# Shaping a nanobody against a phage connector protein

The starting design is a 113-residue nanobody modelled against a phage gp6-like head-tail connector protein from Enterobacterales. Every structure and binding outcome here is computed rather than measured.

Target: MIPSLEELRIQCRIDSDNTDEDALLELYVSAAREEAEQFLNRRLYDDPVPDDDPTGIVINSSIKLRVMQLVNFWYDNREQPEVVPDFFFNGIRNYRLQPGT

Starting nanobody: QVQLVESGGGLVQPGRSLRLSCAASGYDSGFRIMAWYRQAPGKQRELVASITLRGITNYADSVKGRFTISRDNGKNTVYLQMNSLKPEDTAVYYCNVGGSSYWGQGTQVTVSS

In silico complex, binder last:
């Protein structure tokens, strides 16, 4: 899955061989990817977009970076689990399907 | 303030089933992710199952195929259906929202002959 657990450990400043919080990181990355999907009105795929979902998007470097940053934000701010900082939306909004008028 | 109330625990024999519920409040909108954790005496708390707002689930290997997580977004409630219970499932079960610092009081599940 993109981003990988190893990449998320690096982002959160967790030692690369310390897997104690991998389950938490998986929970955060699932939520962050779903947040991106809801905002973009598109499903995210690692590669490729399936034929039966032509509005999907492959997770690109810009989306990947913002997912990683959001995971780190939640990791550092556990008292604010439903807060999604503006950098996340601002960094990916150009990929929205049918932006508002 | 986030509040979480677990229910549905009890004492059951191996091979039986229980269904846990957790009512969550304090959010203005739906929860992005809800999860069940458990903690046996003398052990660290472990993630059992999680579910996203759109219904994407994840399970610990030790419970795959036996436990099913579900949610009712209209009631802000998450459930854990626990089938084929084993003595090693004995623990206090906690619900949690979003990997947060907010926890309920827990509900005891005891699987014993």
């Amino acid at each position: 899955m993109i981003p990988s657990l190893e990449e998320l450990r690096i982002q959160c400043r967790i030692d690369s061989d310390n897997t104690d919080e991998d389950a938490l990181l998986e929970l955060y990355v699932s939520a962050a990817r779903e947040e991106a999907e809801q905002f973009l009105n598109r499903r995210l795929y690692d590669d490729p977009v399936p034929d039966d979902d032509p509005t999907g998007i492959v997770i690109n470097s810009s989306i990947k970076l913002r997912v990683m940053q959001l995971v780190n934000f939640w990791y550092d701010n556990r008292e604010q689990p439903e807060v999604v900082p503006d950098f996340f939306f601002n960094g990916i909004r150009n990929y929205r399907l049918q932006p508002g008028t | 303030q986030v509040q979480l109330v677990e229910s549905g625990g009890g004492l059951v024999q191996p091979g039986r089933s229980l269904r846990l519920s957790c009512a969550a409040s304090g959010y203005d909108s739906g929860f992005r992710i809800m999860a069940w954790y458990r903690q046996a005496p003398g052990k660290q708390r472990e993630l059992v199952a999680s579910i996203t707002l759109r219904g994407i689930t994840n399970y610990a290997d030790s419970v795959k195929g036996r436990f099913t997580i579900s949610r009712d977004n209209g009631k802000n409630t998450v459930y854990l259906q626990m089938n084929s219970l084993k003595p090693e499932d004995t623990a206090v079960y906690y619900c949690n929202v979003g990997g947060s610092s907010y926890w309920g009081q827990g509900t005891q599940v005891t699987v014993s002959s």

Numbering runs sequentially along each chain, not by an antibody scheme. In the binder's CDR1 loop, I33 rests on the target's helical L27 and A31, while R32 pairs with acidic side chains. CDR2 gathers around target E34, and CDR3 meets target Y28 and the loop spanning R78 to P81. All substitutions are in the binder, and each mutant is built on and compared with the best design so far.

## Mutant 1

Would Y27->F with R32->N weaken binding?

Result: Yes, predicted binding is weaker. Binder Y27 originally touches target E82, while R32 lies against target W74 and forms salt bridges with E35 and E82. The mutant cannot be placed reliably. Lost charge pairing is a plausible cause, but neither substitution is tested alone.

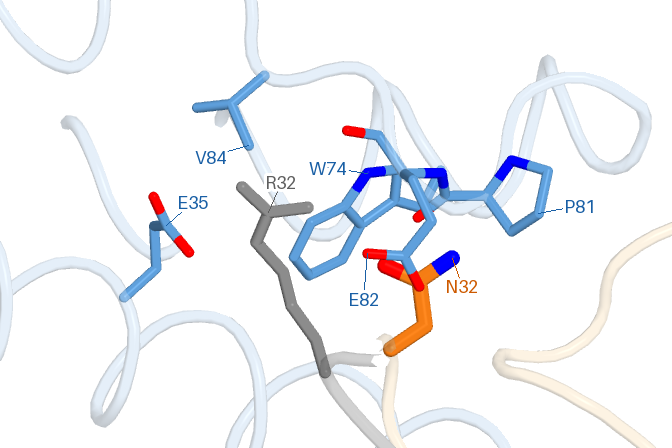
R32->N overlaid on the earlier pose, with the old side chain gray, the new one orange, and target E35, W74 and E82 blue. These views use one predicted model apiece and draw its polar contacts as dashes; the description keeps to bonds found in a majority of the models.

## Mutant 2

Is R54->L cause for concern?

Result: No, predicted binding is about the same, and the starting design stays. Leucine keeps the backbone hydrogen bond to target E34 and the packing against E34 and Q38. It gives up a salt bridge to target E37 but removes a positive charge near target R43, so the effects may cancel.

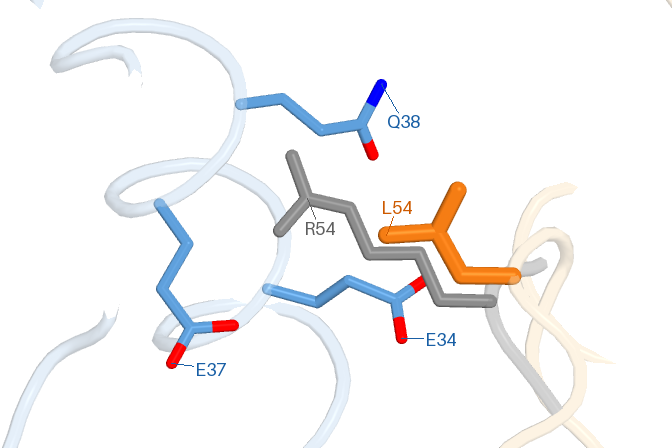
R54->L beside target E34, E37 and Q38.

## Mutant 3

How does S100->N with S101->H affect the favorability of binding?

Result: It falls sharply in the prediction. Binder S100 originally sits against target P81, and S101 makes a backbone-to-backbone hydrogen bond with target R78. No dependable pose emerges afterward. Larger side chains may crowd this close approach, though either substitution could be responsible.

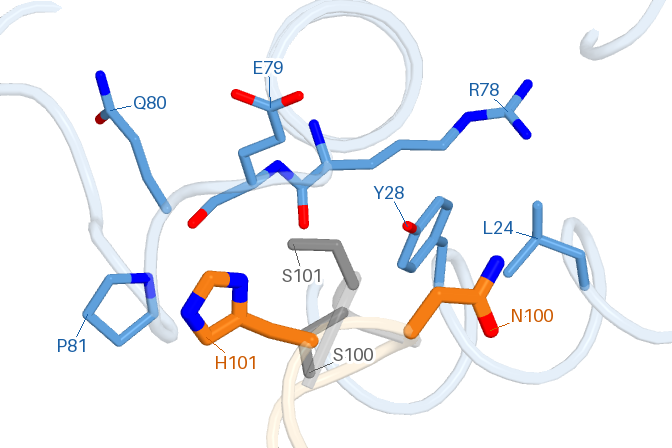
S100->N and S101->H near target R78, E79 and P81.

## Mutant 4

Does R54->L with I56->Q help, hurt or make no difference?

Result: It helps predicted binding, and both substitutions carry forward. L54 again packs against target E34 and Q38, while binder position 56 only grazes E34 before and after. Since R54->L alone is neutral, the gain points to glutamine, at least alongside L54. The contacts do not explain why.

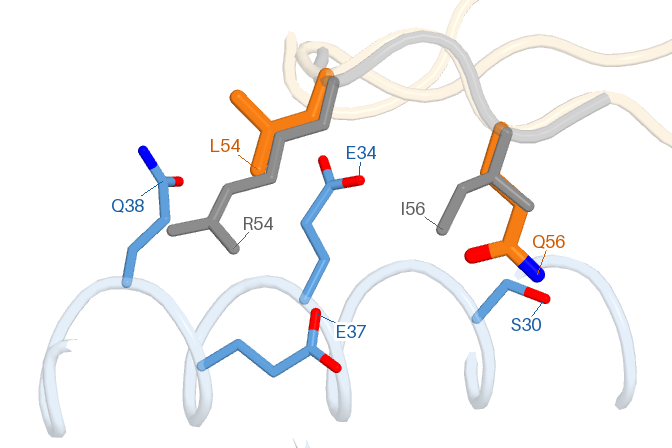
R54->L and I56->Q with target S30, E34, E37 and Q38.

## Mutant 5

Would the Y102->R mutant bind less well than the best design so far?

Result: Yes, it is predicted to bind less well. The tyrosine lies against target E79 and hydrogen-bonds to its backbone. Arginine finds no lasting partner, and binder S100 loses touch with target P81. A nearby acidic residue is apparently not enough to make positive charge useful.

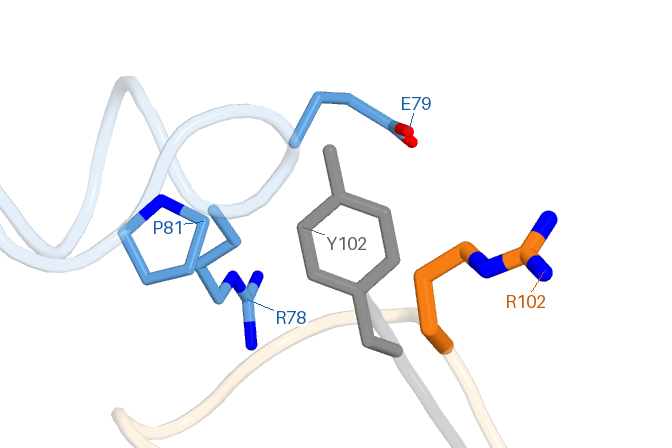
Y102->R beside target R78, E79 and P81.

## Mutant 6

Should we worry about G98->K?

Result: Yes, binding is predicted to worsen greatly. The glycine only brushes target L27, Y28 and P81, yet lysine leaves the binder's placement uncertain. The site may lack room for a side chain, or CDR3 may need glycine's backbone flexibility.

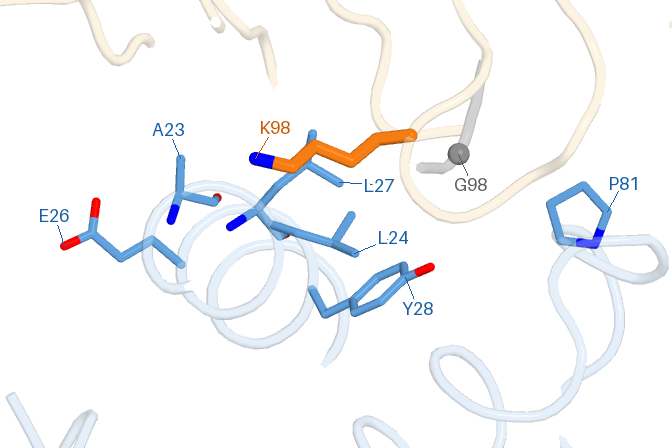
G98->K overlaid on the earlier pose, near target L27, Y28 and P81.

## Mutant 7

What does G98->R with S100->H do to the favorability of binding?

Result: It is computed to drop steeply. Both original residues are small and lie near target P81, and their replacements yield no trustworthy pose. Crowding would fit, but the two effects cannot be separated.

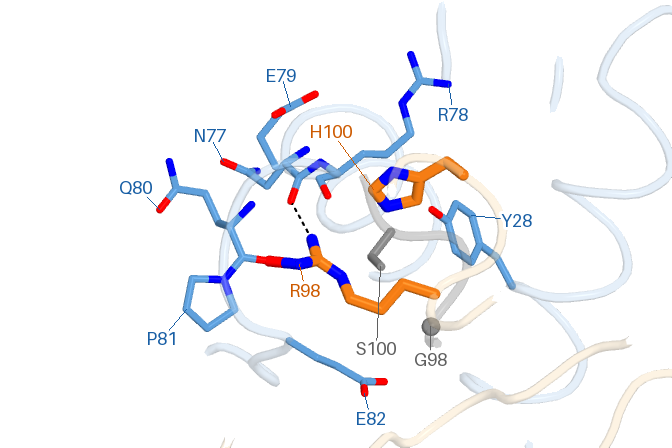
G98->R and S100->H with target Y28, R78, P81 and E82.

## Mutant 8

Is S100->W helpful, harmful or neutral?

Result: It is very harmful to predicted binding. Serine fits against target P81, whereas the tryptophan mutant has no convincing placement. This lone substitution shows that binder position 100 is sensitive in itself, probably to bulk.

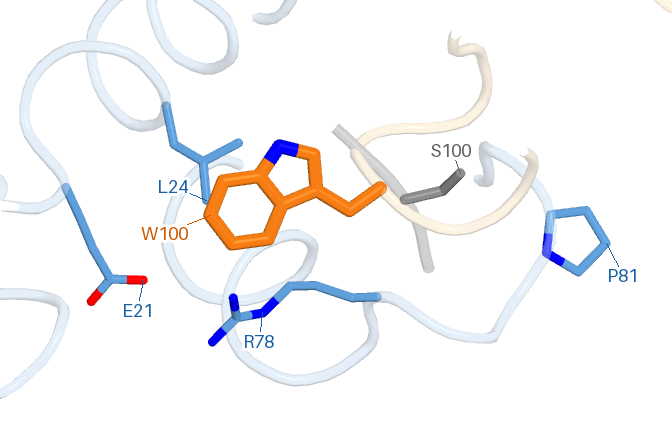
S100->W near target L24, R78 and P81.

## Mutant 9

Would I33->M make the nanobody bind less well?

Result: No, it is predicted to bind far better, and M33 carries forward. Isoleucine contacts target L27 and A31. Methionine keeps these and also reaches Y28 and W74. Its longer, flexible side chain seems to fill this hydrophobic patch more fully, outweighing the loss of binder L53's backbone hydrogen bond to target E34.

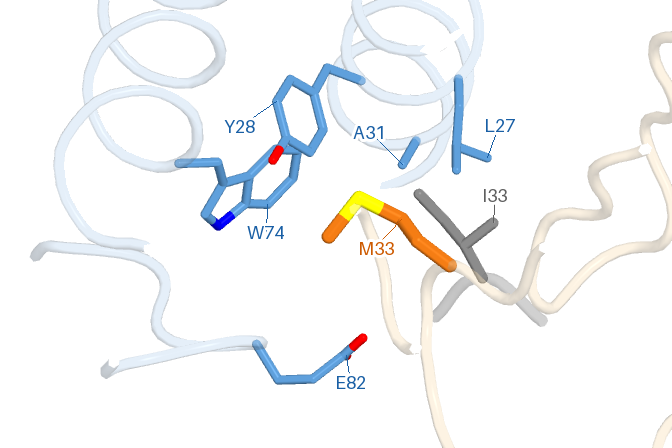
I33->M among target L27, Y28, A31 and W74.

## Mutant 10

Is L54->N a threat to binding?

Result: No, it is expected to enhance binding, and N54 carries forward. Asparagine gives up packing against target Q38 but keeps the backbone hydrogen bond to E34 and adds one from its side chain. An amide donating to a carboxylate plausibly explains the gain. Elsewhere, binder M33 gains contact with target E82, while binder R32 loses contact with target W74.

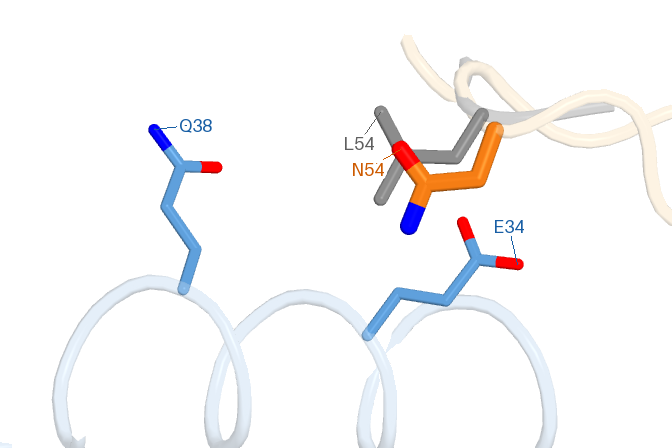
L54->N beside target E34 and Q38.

## Mutant 11

How does the favorability of binding respond to N54->L with Q56->S?

Result: It goes down in the prediction. Leucine regains target Q38 but forfeits the side-chain hydrogen bond to E34. Serine, like glutamine, only skims target S30 and E34. Reversing the previous gain could account for the decline, and serine's share is unknown.

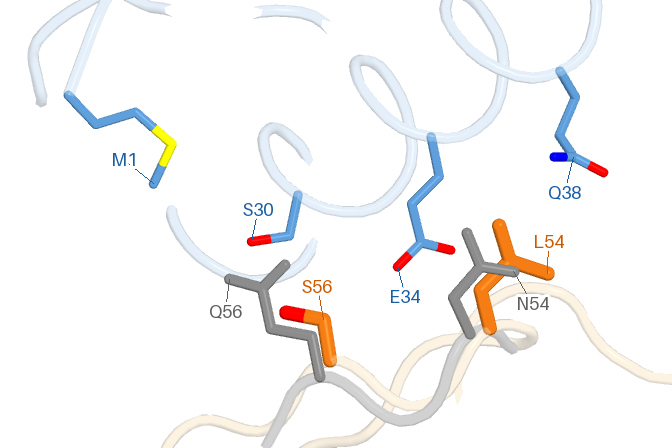
N54->L and Q56->S with target S30, E34 and Q38.

## Mutant 12

Would the G98->V mutant hold the target less tightly?

Result: Yes, modelled binding is far weaker. Glycine lies at the edge of contact with target Y28, P81 and E82, and valine gives no reliable pose. Because valine is uncharged, space or backbone shape looks a likelier constraint here than charge.

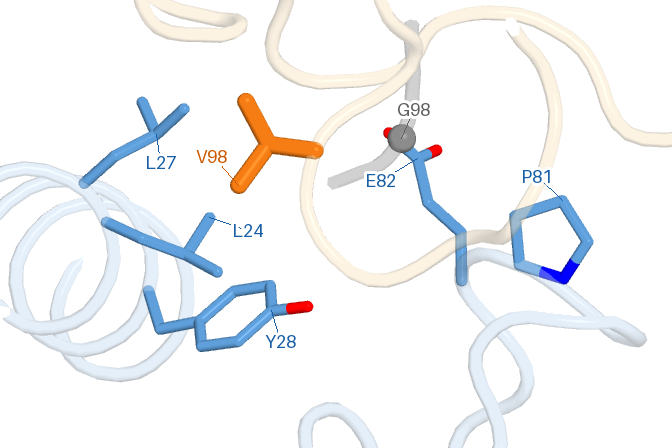
G98->V overlaid on the earlier pose, near target Y28, P81 and E82.

## Mutant 13

Should M33->L worry us?

Result: Yes, predicted binding is much worse. Leucine keeps target L27 and A31 but loses Y28, W74 and E82, and binder N54 loses its side-chain hydrogen bond to target E34. Leucine and isoleucine are both branched and shorter than methionine, suggesting that reach matters as well as hydrophobicity.

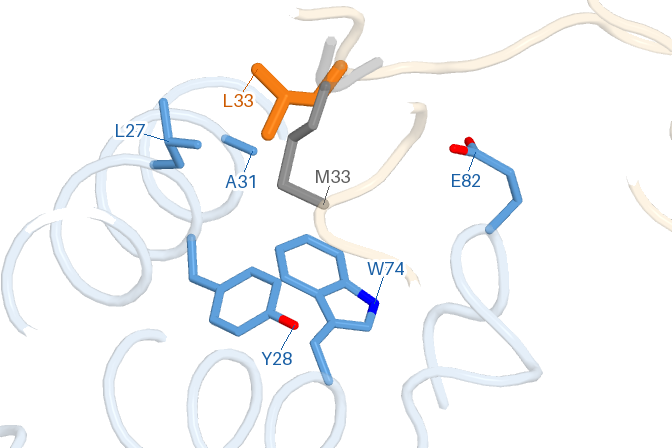
M33->L among target L27, Y28, A31, W74 and E82.

## Mutant 14

How is the favorability of binding affected by T52->G with G98->P?

Result: It is predicted to fall a long way. Binder T52 originally touches target S30 and hydrogen-bonds to E34, while the mutant's pose is unresolved. Glycine removes the hydroxyl, and proline constrains an already sensitive CDR3 position, so either could contribute.

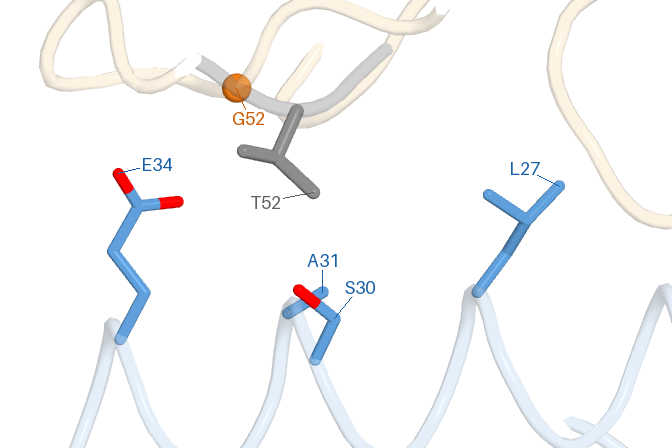
T52->G near target S30, A31 and E34.

## Mutant 15

Does F31->R help, hurt or leave binding alone?

Result: It hurts predicted binding badly. Phenylalanine rests against target P81 and E82, and with arginine no clear arrangement is found. A ring against proline appears more useful than a possible charge pair with the glutamate.

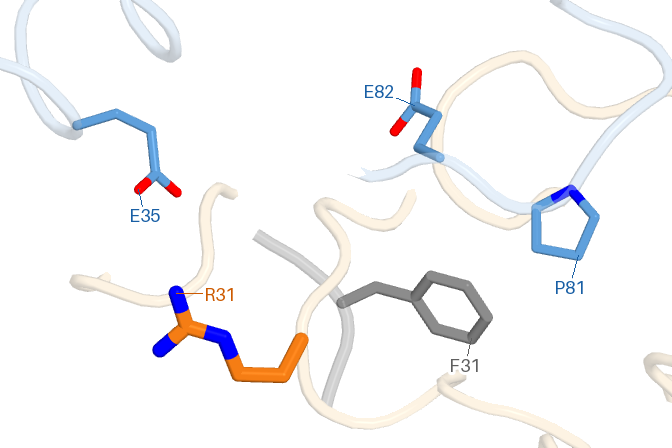
F31->R beside target E35, P81 and E82.

## Mutant 16

Would S50->N loosen binding?

Result: Yes, computed binding is far weaker. Serine tucks against target L27, while the asparagine mutant cannot be positioned with confidence. A larger polar group may fit poorly beside that hydrophobic side chain.

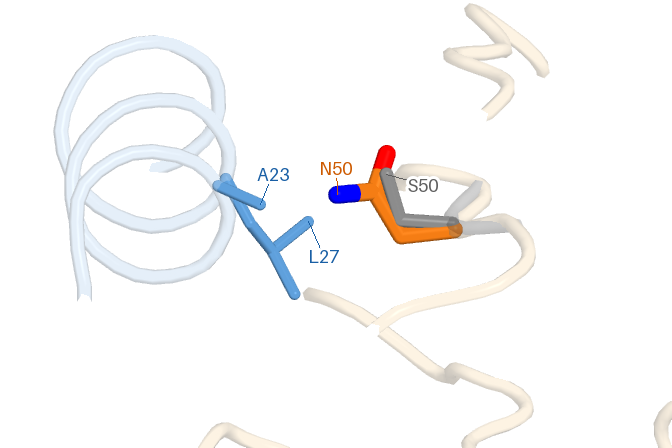
S50->N overlaid on the earlier pose, near target A23 and L27.

## What this target wants from a binder

The best design overall is mutant 10, which differs from the start by I33->M, R54->N and I56->Q and is predicted to bind far better.

Final nanobody: QVQLVESGGGLVQPGRSLRLSCAASGYDSGFRMMAWYRQAPGKQRELVASITLNGQTNYADSVKGRFTISRDNGKNTVYLQMNSLKPEDTAVYYCNVGGSSYWGQGTQVTVSS

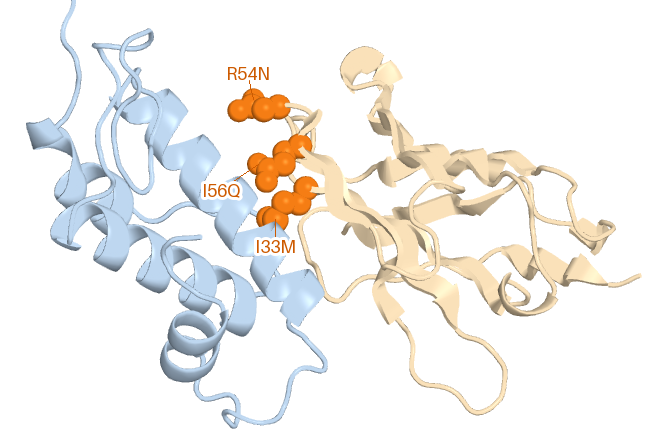
The final complex, with the target pale blue, the binder pale orange and the side chains that differ from the start as orange spheres.

The predictions favor a long, flexible hydrophobic side chain at binder position 33, where methionine spans target L27, Y28, A31 and W74. Around target E34 they favor hydrogen-bond donors, supplied by binder T52 and N54. Glutamine is preferred to isoleucine at binder position 56, for unclear reasons.

They also favor keeping the binder's aromatic F31 and Y102 against the target loop around P81, and small residues at the close approaches: G98, S100 and S50. Binder R32, paired with target E35, looks worth keeping, although it, like T52, is never changed alone.

The changes to avoid, by these predictions, are shortening M33, swapping F31 or Y102 for arginine, and adding bulk at positions 50, 98 or 100.